Designing a nanobody against an Activator of Hsp90 ATPase 1 family protein

The target is an Activator of Hsp90 ATPase 1 family protein, or possibly one domain of it. The binding site combines helix, strand and loop residues. The binder is a 113-residue nanobody with three binding loops, CDR1 to CDR3, on a supporting framework. All structures and outcomes here are computed, and none has been checked by experiment.

Target sequence: MRPAAGEVLHFSEDPTIEVFVPHVAATAVEPAAYVWAVGHDRAPDYWFPRQCPRAMAWVGPGTTTADQFRIIGEGSGTRVHAVEYGWLEAIRTVELYAYRLPAADFAPHDAAVVATTEVRPLGPPKRVGDLFALHAEAGIQLRVLPNLHEFWDAVVASTLKFSGIRLRNALPRAD

Starting nanobody: QVQLQESGGGLVQAGGSLRLSCAASGNILAYLFIGWYRQAPGKEREFVAAIDSEGVTYYADSVKGRFTISRDNAKNTVYLQMNSLKPEDTAVYYCASKTSGYWGQGTQVTVSS

Predicted structure:
Amino acid sequence: MRPAAGEVLHFSEDPTIEVFVPHVAATAVEPAAYVWAVGHDRAPDYWFPRQCPRAMAWVGPGTTTADQFRIIGEGSGTRVHAVEYGWLEAIRTVELYAYRLPAADFAPHDAAVVATTEVRPLGPPKRVGDLFALHAEAGIQLRVLPNLHEFWDAVVASTLKFSGIRLRNALPRAD
Amino acid sequence: QVQLQESGGGLVQAGGSLRLSCAASGNILAYLFIGWYRQAPGKEREFVAAIDSEGVTYYADSVKGRFTISRDNAKNTVYLQMNSLKPEDTAVYYCASKTSGYWGQGTQVTVSS
């Protein structure tokens, strides 16, 4: 589940959205209001329940072979998504939807794209389906851990590209 | 479209200090996860320090207690204060946005004994 050419995606558990209205995110550093979406390469960041904490890493420019082997594993692909055991049932059962939005309404904003005006979807939302199968088909390692924090520390200290989403929802750091 | 520019490198004697700066083009630094990395000749690039958008800091064991990363969002700049420098700290230092994949061009730090 990735956007087609000329399109970006907004993932949601709400299948009833008719129009996307710009909003200020609760954690925003600046007061600007945005509609948020993602492009082709970052769509996999959102193949999860909205509140699911996930630590993700992948090979990019400047990634050393040593870090790829240490973090992802030799012969284990180029991208890993780590989650905690407590989220497996939610991942298996979530009703996740993708809304197709016109890319022309959006501008780059860090790892995402944003619009500053209302955006109407190009059609009805699509059910994303089996998230485990989606990861497998994309060649993305799905790793299940008792606690994300040691893995996240190792990822940050590596030469990999990375994304951590909803990490405040992860279990507290183990002693 | 985002460009990162390192500055502040140079030659310094062992035990000395330097402050590196990483400035971003555009006014987006506030939501970037910025890391400093270094590469010495003949060695692999290695992690030094990072600061996330909420100000949480991360350090390699080899620099803990000597280096301090900080963020000044009003100046759109991340700093690496390097104290108690050792010859082993000699490298090209790069800043990067790891979430966006943007890298700077690097700045040379040379620590003489």

Numbering runs sequentially along each chain and follows no antibody scheme. At the start, CDR1 lies against target Val29, Glu30 and Phe162, among others, and CDR3 reaches target Arg42, Asp110 and the stretch from Ser158 to Phe162. CDR2 and the framework also touch the site. Every substitution is in the binder, and each variant is built from and compared with the template, the best design so far.

1. What happens when Lys98 to Gly is made in CDR3? Result: The substitution is predicted to be tolerated, and the template stays. Lysine hydrogen-bonds to the backbone of target Ser158 and Leu160 and rests against target Phe162. Glycine gives these up but bonds to Phe162 backbone to backbone, which may compensate.

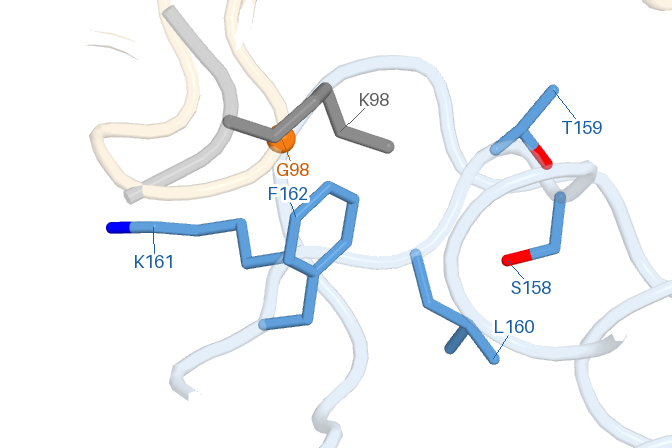
Lys98 to Gly beside target Ser158 to Phe162, with the old side chain gray, the new one orange and target residues blue. Throughout, dashed lines are the polar contacts of just the one model drawn; the text follows the consensus of the predictions, so the two can differ.

2. How does Lys98 to Ala compare with the template? Result: It is a poorer predicted binder and is dropped. The variant cannot be placed reliably on the target, so its contacts are unknown. Alanine may fall between two workable options, having neither lysine's reach nor glycine's flexibility.

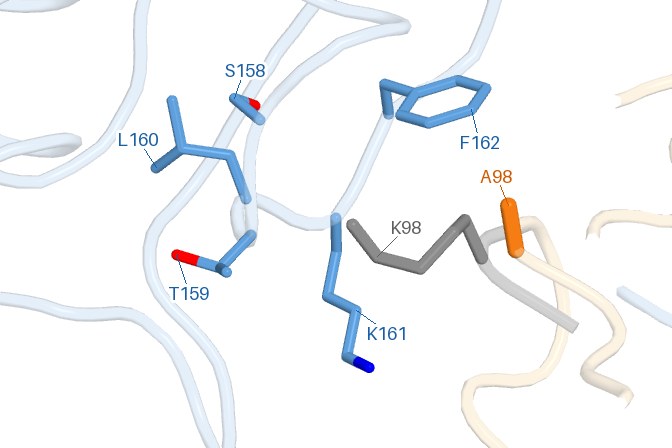
Lys98 to Ala beside target Ser158 to Phe162.

3. What does Lys98 to Asp do? Result: Predicted binding is weaker, and the template is unchanged. Again no dependable binding arrangement emerges. A plausible reason is that aspartate, short and negative, cannot donate the hydrogen bonds that lysine offers to the target backbone.

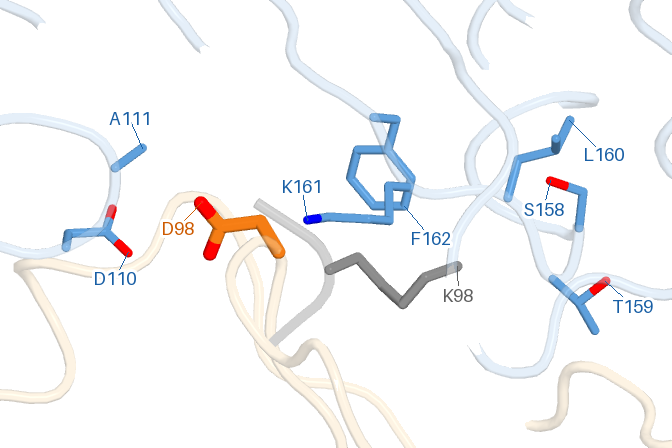
Lys98 to Asp, laid onto the template's pose, near target Asp110, Ala111 and Ser158 to Phe162.

4. What follows from combining Phe33 to Val in CDR1 with Lys98 to Gly and Thr99 to Asn in CDR3? Result: Predicted affinity rises sharply, and this variant becomes the template. Val33 keeps phenylalanine's contact with target Phe162 but not those with Trp152 and Val156. Gly98 again pairs with the Phe162 backbone. Asn99 retains threonine's backbone hydrogen bond to target Arg42 while releasing Phe162. Elsewhere, binder Tyr58 gains contact with target Asp153, and binder Ser100 loses its bond to target Asp110. Less bulk around Phe162 may let CDR3 settle better. Gly98 alone made little difference, so the gain needs at least one of the other substitutions, though neither is isolated.

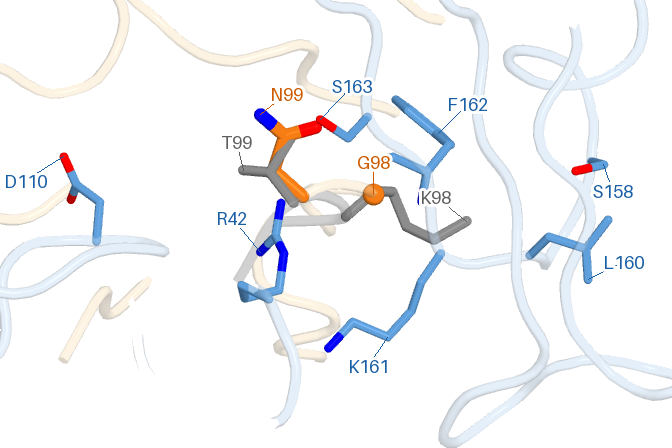
Lys98 to Gly and Thr99 to Asn, with target Arg42, Asp110, Lys161 and Phe162 among the residues drawn.

5. How does Gly101 to Asn in CDR3 fare? Result: It is predicted to be advantageous and is carried forward. Both residues only graze target Lys161. Elsewhere, binder Tyr31 gains contact with target Asp110 and binder Phe47 with target Ser158, while binder Tyr37 loses its hydrogen bond to the Ser158 backbone. The benefit may be indirect, perhaps from a less flexible loop.

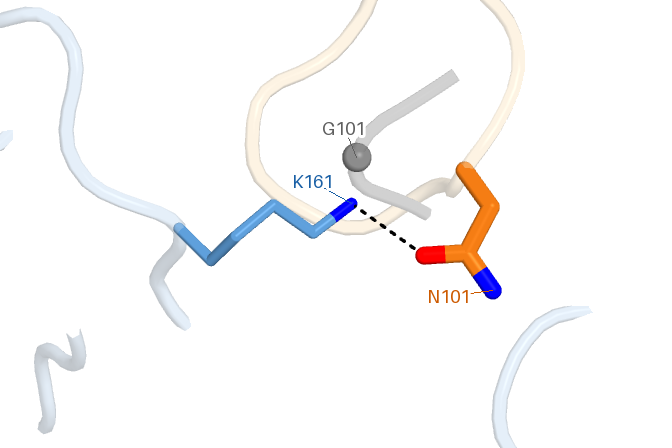
Gly101 to Asn beside target Lys161.

6. What is the effect of Ile28 to Gln in CDR1, Tyr58 to Gln in CDR2 and Ser100 to Arg in CDR3 together? Result: The variant ranks far worse and is discarded. No credible complex is modelled. In the template, Ile28 has no lasting target contact, Tyr58 lies against target Asp153 and Val156, and the Ser100 backbone bonds to target Lys161. Losing the aromatic ring or placing a long, positive arginine near Lys161 could each hurt, but the effects cannot be separated.

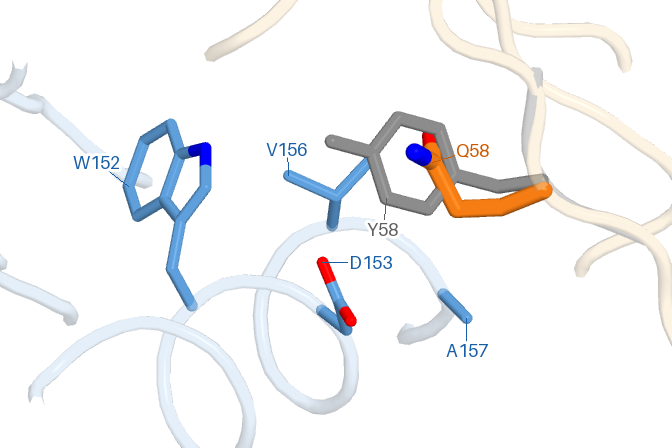
Tyr58 to Gln, laid onto the template's pose, near target Trp152, Asp153, Val156 and Ala157.

7. What comes of Leu32 to Val in CDR1? Result: This is a better predicted binder and becomes the template. Leu32 touched target Asp110 in the starting design, but by now it makes no steady target contact, and neither does valine. Binder Asn101 newly rests against target Pro61. The shorter, branched side chain may help by adjusting how the loops sit.

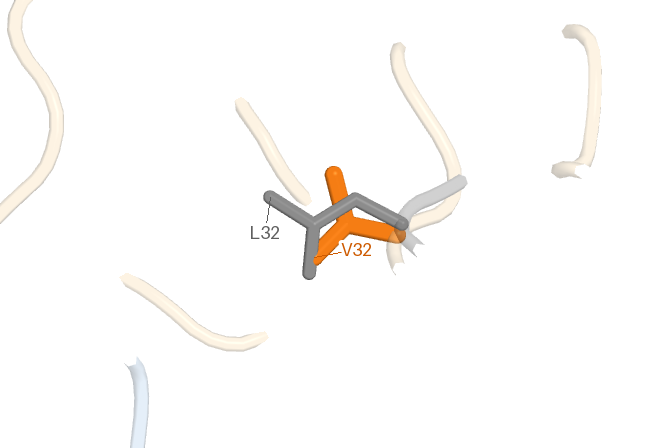
Leu32 to Val, with no target residue near enough to draw.

8. How do Tyr31 to Asp in CDR1, Tyr58 to Phe in CDR2 and Gly98 to Ser in CDR3 perform together? Result: Predicted binding is much weaker, so none is kept. Tyr31 lies against target Val29 and bonds to its backbone, whereas aspartate holds no steady contact. Phe58 preserves the contacts with target Asp153 and Val156. Ser98 keeps the backbone pairing with target Phe162 and adds side-chain bonding and packing there. However, binder Asn99 trades its bond to target Arg42 for contact with target Trp58. That shift may matter, but no single substitution can be blamed.

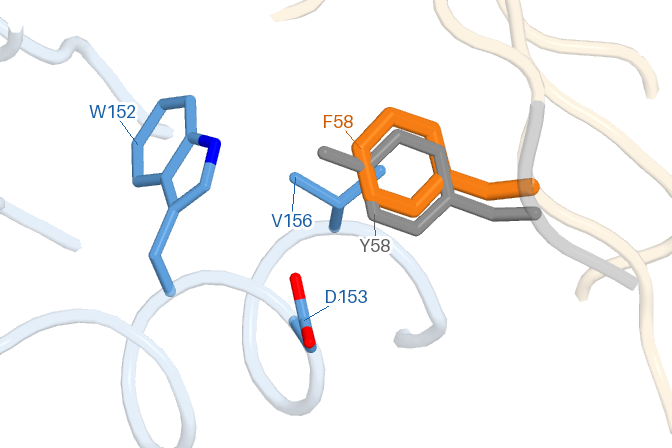
Tyr58 to Phe near target Trp152, Asp153 and Val156.

9. What happens with Tyr31 to Asn and Ile34 to Thr in CDR1, plus Gly98 to Leu in CDR3? Result: The combination is predicted to be severely damaging, and the template stands. The variant finds no reliable position on the target. In the template, Tyr31 holds target Val29, Ile34 has no stable target contact, and Gly98 pairs with target Phe162. Leucine might crowd that close backbone approach, although the CDR1 changes could also be responsible.

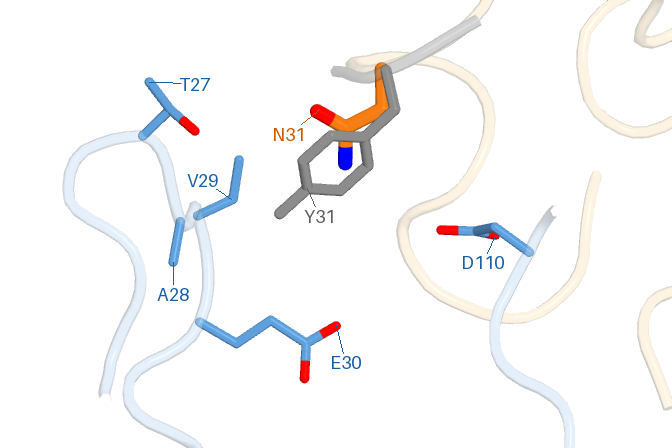
Tyr31 to Asn, laid onto the template's pose, near target Thr27 to Glu30 and Asp110.

10. What does Ser97 to Gly do in CDR3? Result: Predicted affinity falls steeply, and Ser97 is retained. Glycine keeps serine's backbone hydrogen bond to target Lys161, but binder Asn99 again leaves target Arg42 for target Trp58. Glycine directly before Gly98 may make the loop too loose to hold its shape.

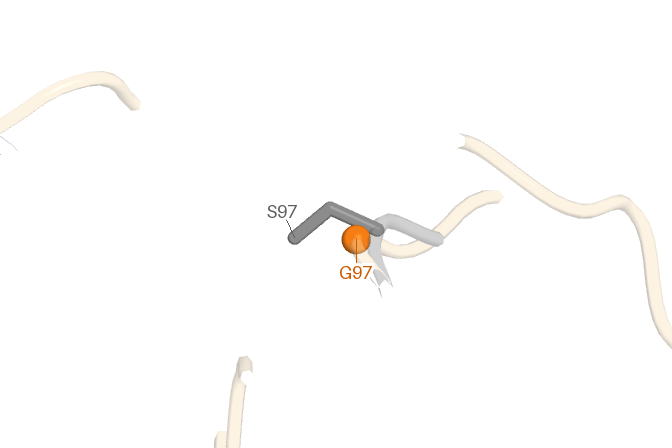
Ser97 to Gly, with no target residue near enough to draw.

11. How does Val33 to Thr in CDR1 compare? Result: It ranks about the same, and Val33 stays. Threonine rests against target Phe162 as valine does, and binder Tyr31 gains contact with target Ala28. The two side chains are similarly branched, suggesting that shape counts for more here than a wholly nonpolar surface.

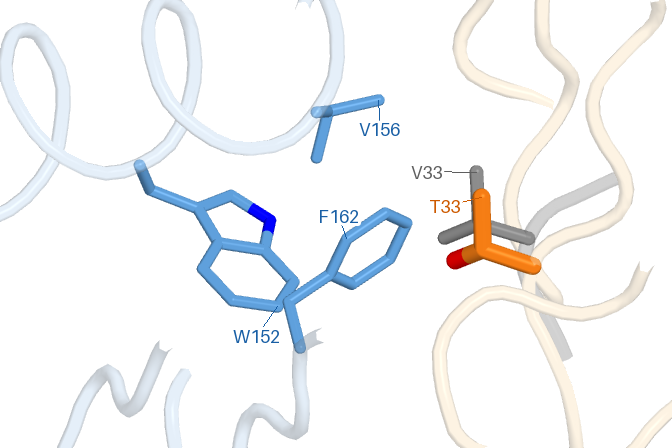
Val33 to Thr near target Trp152, Val156 and Phe162.

12. What follows from Ser100 to Glu in CDR3? Result: The variant is a much poorer predicted binder and is set aside. The backbone bond to target Lys161 survives and binder Tyr58 gains a hydrogen bond to target Asp153, but binder Asn101 loses target Pro61. A long side chain may fit badly here, and nearby target Asp110 could repel glutamate's charge.

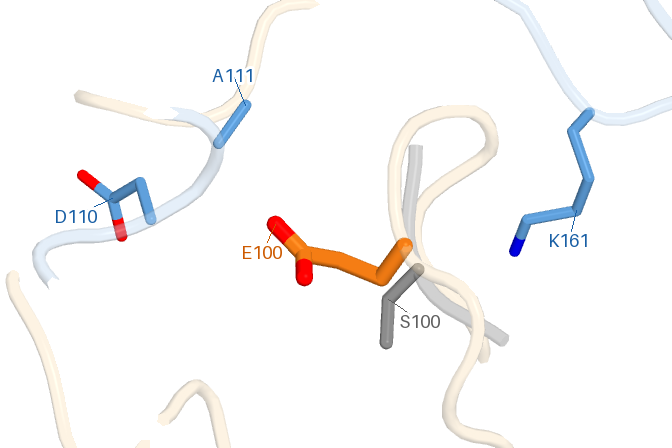
Ser100 to Glu near target Asp110, Ala111 and Lys161.

13. How does Ala96 to Gln in CDR3 fare? Result: It ranks worse, leaving the template as it is. Alanine only brushes target Lys161, while glutamine hydrogen-bonds to it. The contacts do not explain the loss, though the extra bulk may disturb the base of the loop.

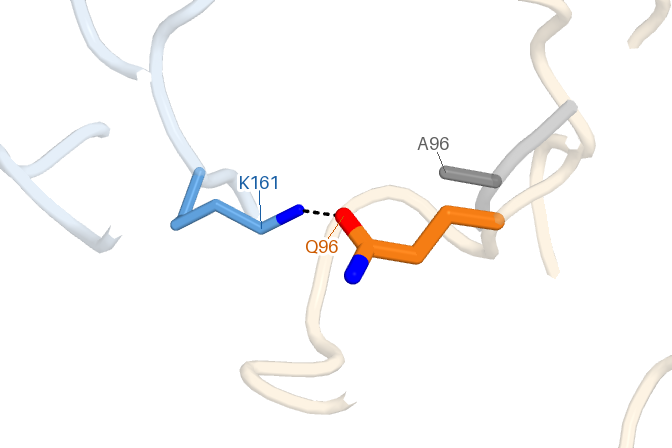
Ala96 to Gln beside target Lys161.

14. What is the effect of Gly98 to Glu in CDR3? Result: Predicted binding is far weaker, and Gly98 remains. Glutamate lies against target Phe162 but lacks glycine's backbone pairing. Other CDR3 contacts go too: binder Ser97 with target Lys161, binder Asn99 with target Arg42, and binder Asn101 with target Pro61. The acidic side chain appears to dislodge the loop, without lysine's ability to bond to the target backbone instead.

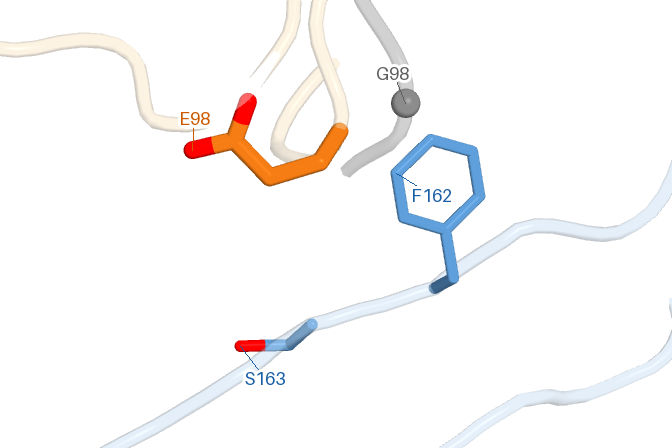
Gly98 to Glu beside target Phe162 and Ser163.

15. What comes of Tyr31 to Arg in CDR1? Result: It is predicted to be tolerated, with no real gain, so Tyr31 stays. Arginine gives up tyrosine's packing and hydrogen bond at target Val29 and forms no steady replacement. Those contacts therefore seem dispensable.

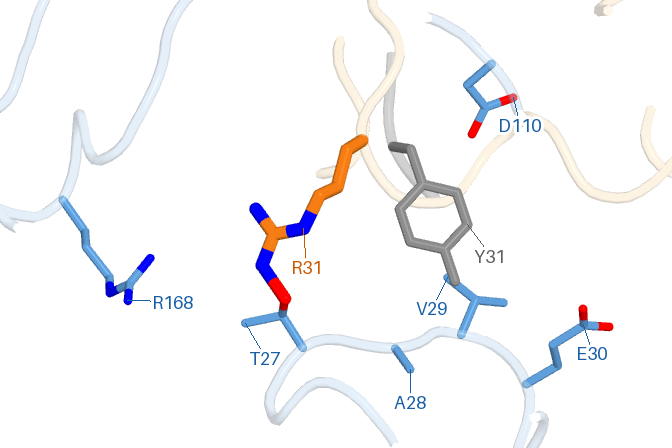
Tyr31 to Arg near target Thr27 to Glu30, Asp110 and Arg168.

The best design is variant 7, which carries Leu32 to Val, Phe33 to Val, Lys98 to Gly, Thr99 to Asn and Gly101 to Asn. It ranks far better than the start, and its interface is predicted with confidence.

Final nanobody: QVQLQESGGGLVQAGGSLRLSCAASGNILAYVVIGWYRQAPGKEREFVAAIDSEGVTYYADSVKGRFTISRDNAKNTVYLQMNSLKPEDTAVYYCASGNSNYWGQGTQVTVSS

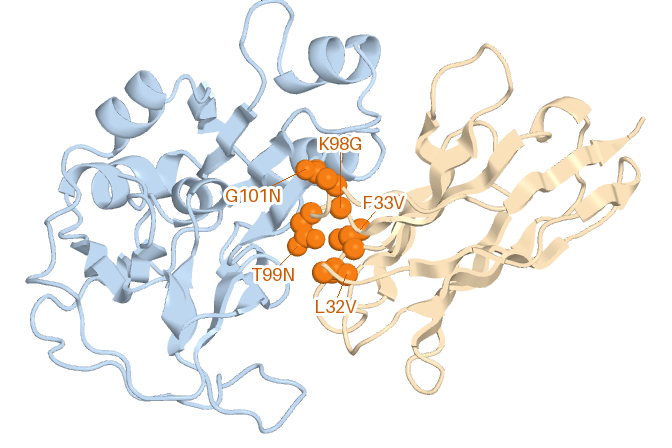
The final complex, with the target pale blue, the binder pale orange and side chains that differ from the start as orange spheres.

The predictions favor a binder that grips this target through its CDR3 backbone: Ser97 and Ser100 to target Lys161, Gly98 to target Phe162, and Asn99 to target Arg42. They favor small side chains at binder positions 96, 97 and 100, though not glycine at 97, with glycine at 98 and asparagine at 101, beside target Pro61. In CDR1, valine suits position 32, valine or threonine suits position 33 against Phe162, and position 31 accepts tyrosine or arginine.

Around this core, the binder's aromatic Phe47 and Tyr58 cover target Asp153 and Val156 to Ser158, binder Trp103 bonds to the backbone of target Pro61, and binder Glu44 meets target Thr64, although none is varied alone. The predictions argue against acidic residues at 98 or 100, alanine at 98, glutamine at 96, and changes that pull Asn99 away from Arg42, even when they bring a new contact.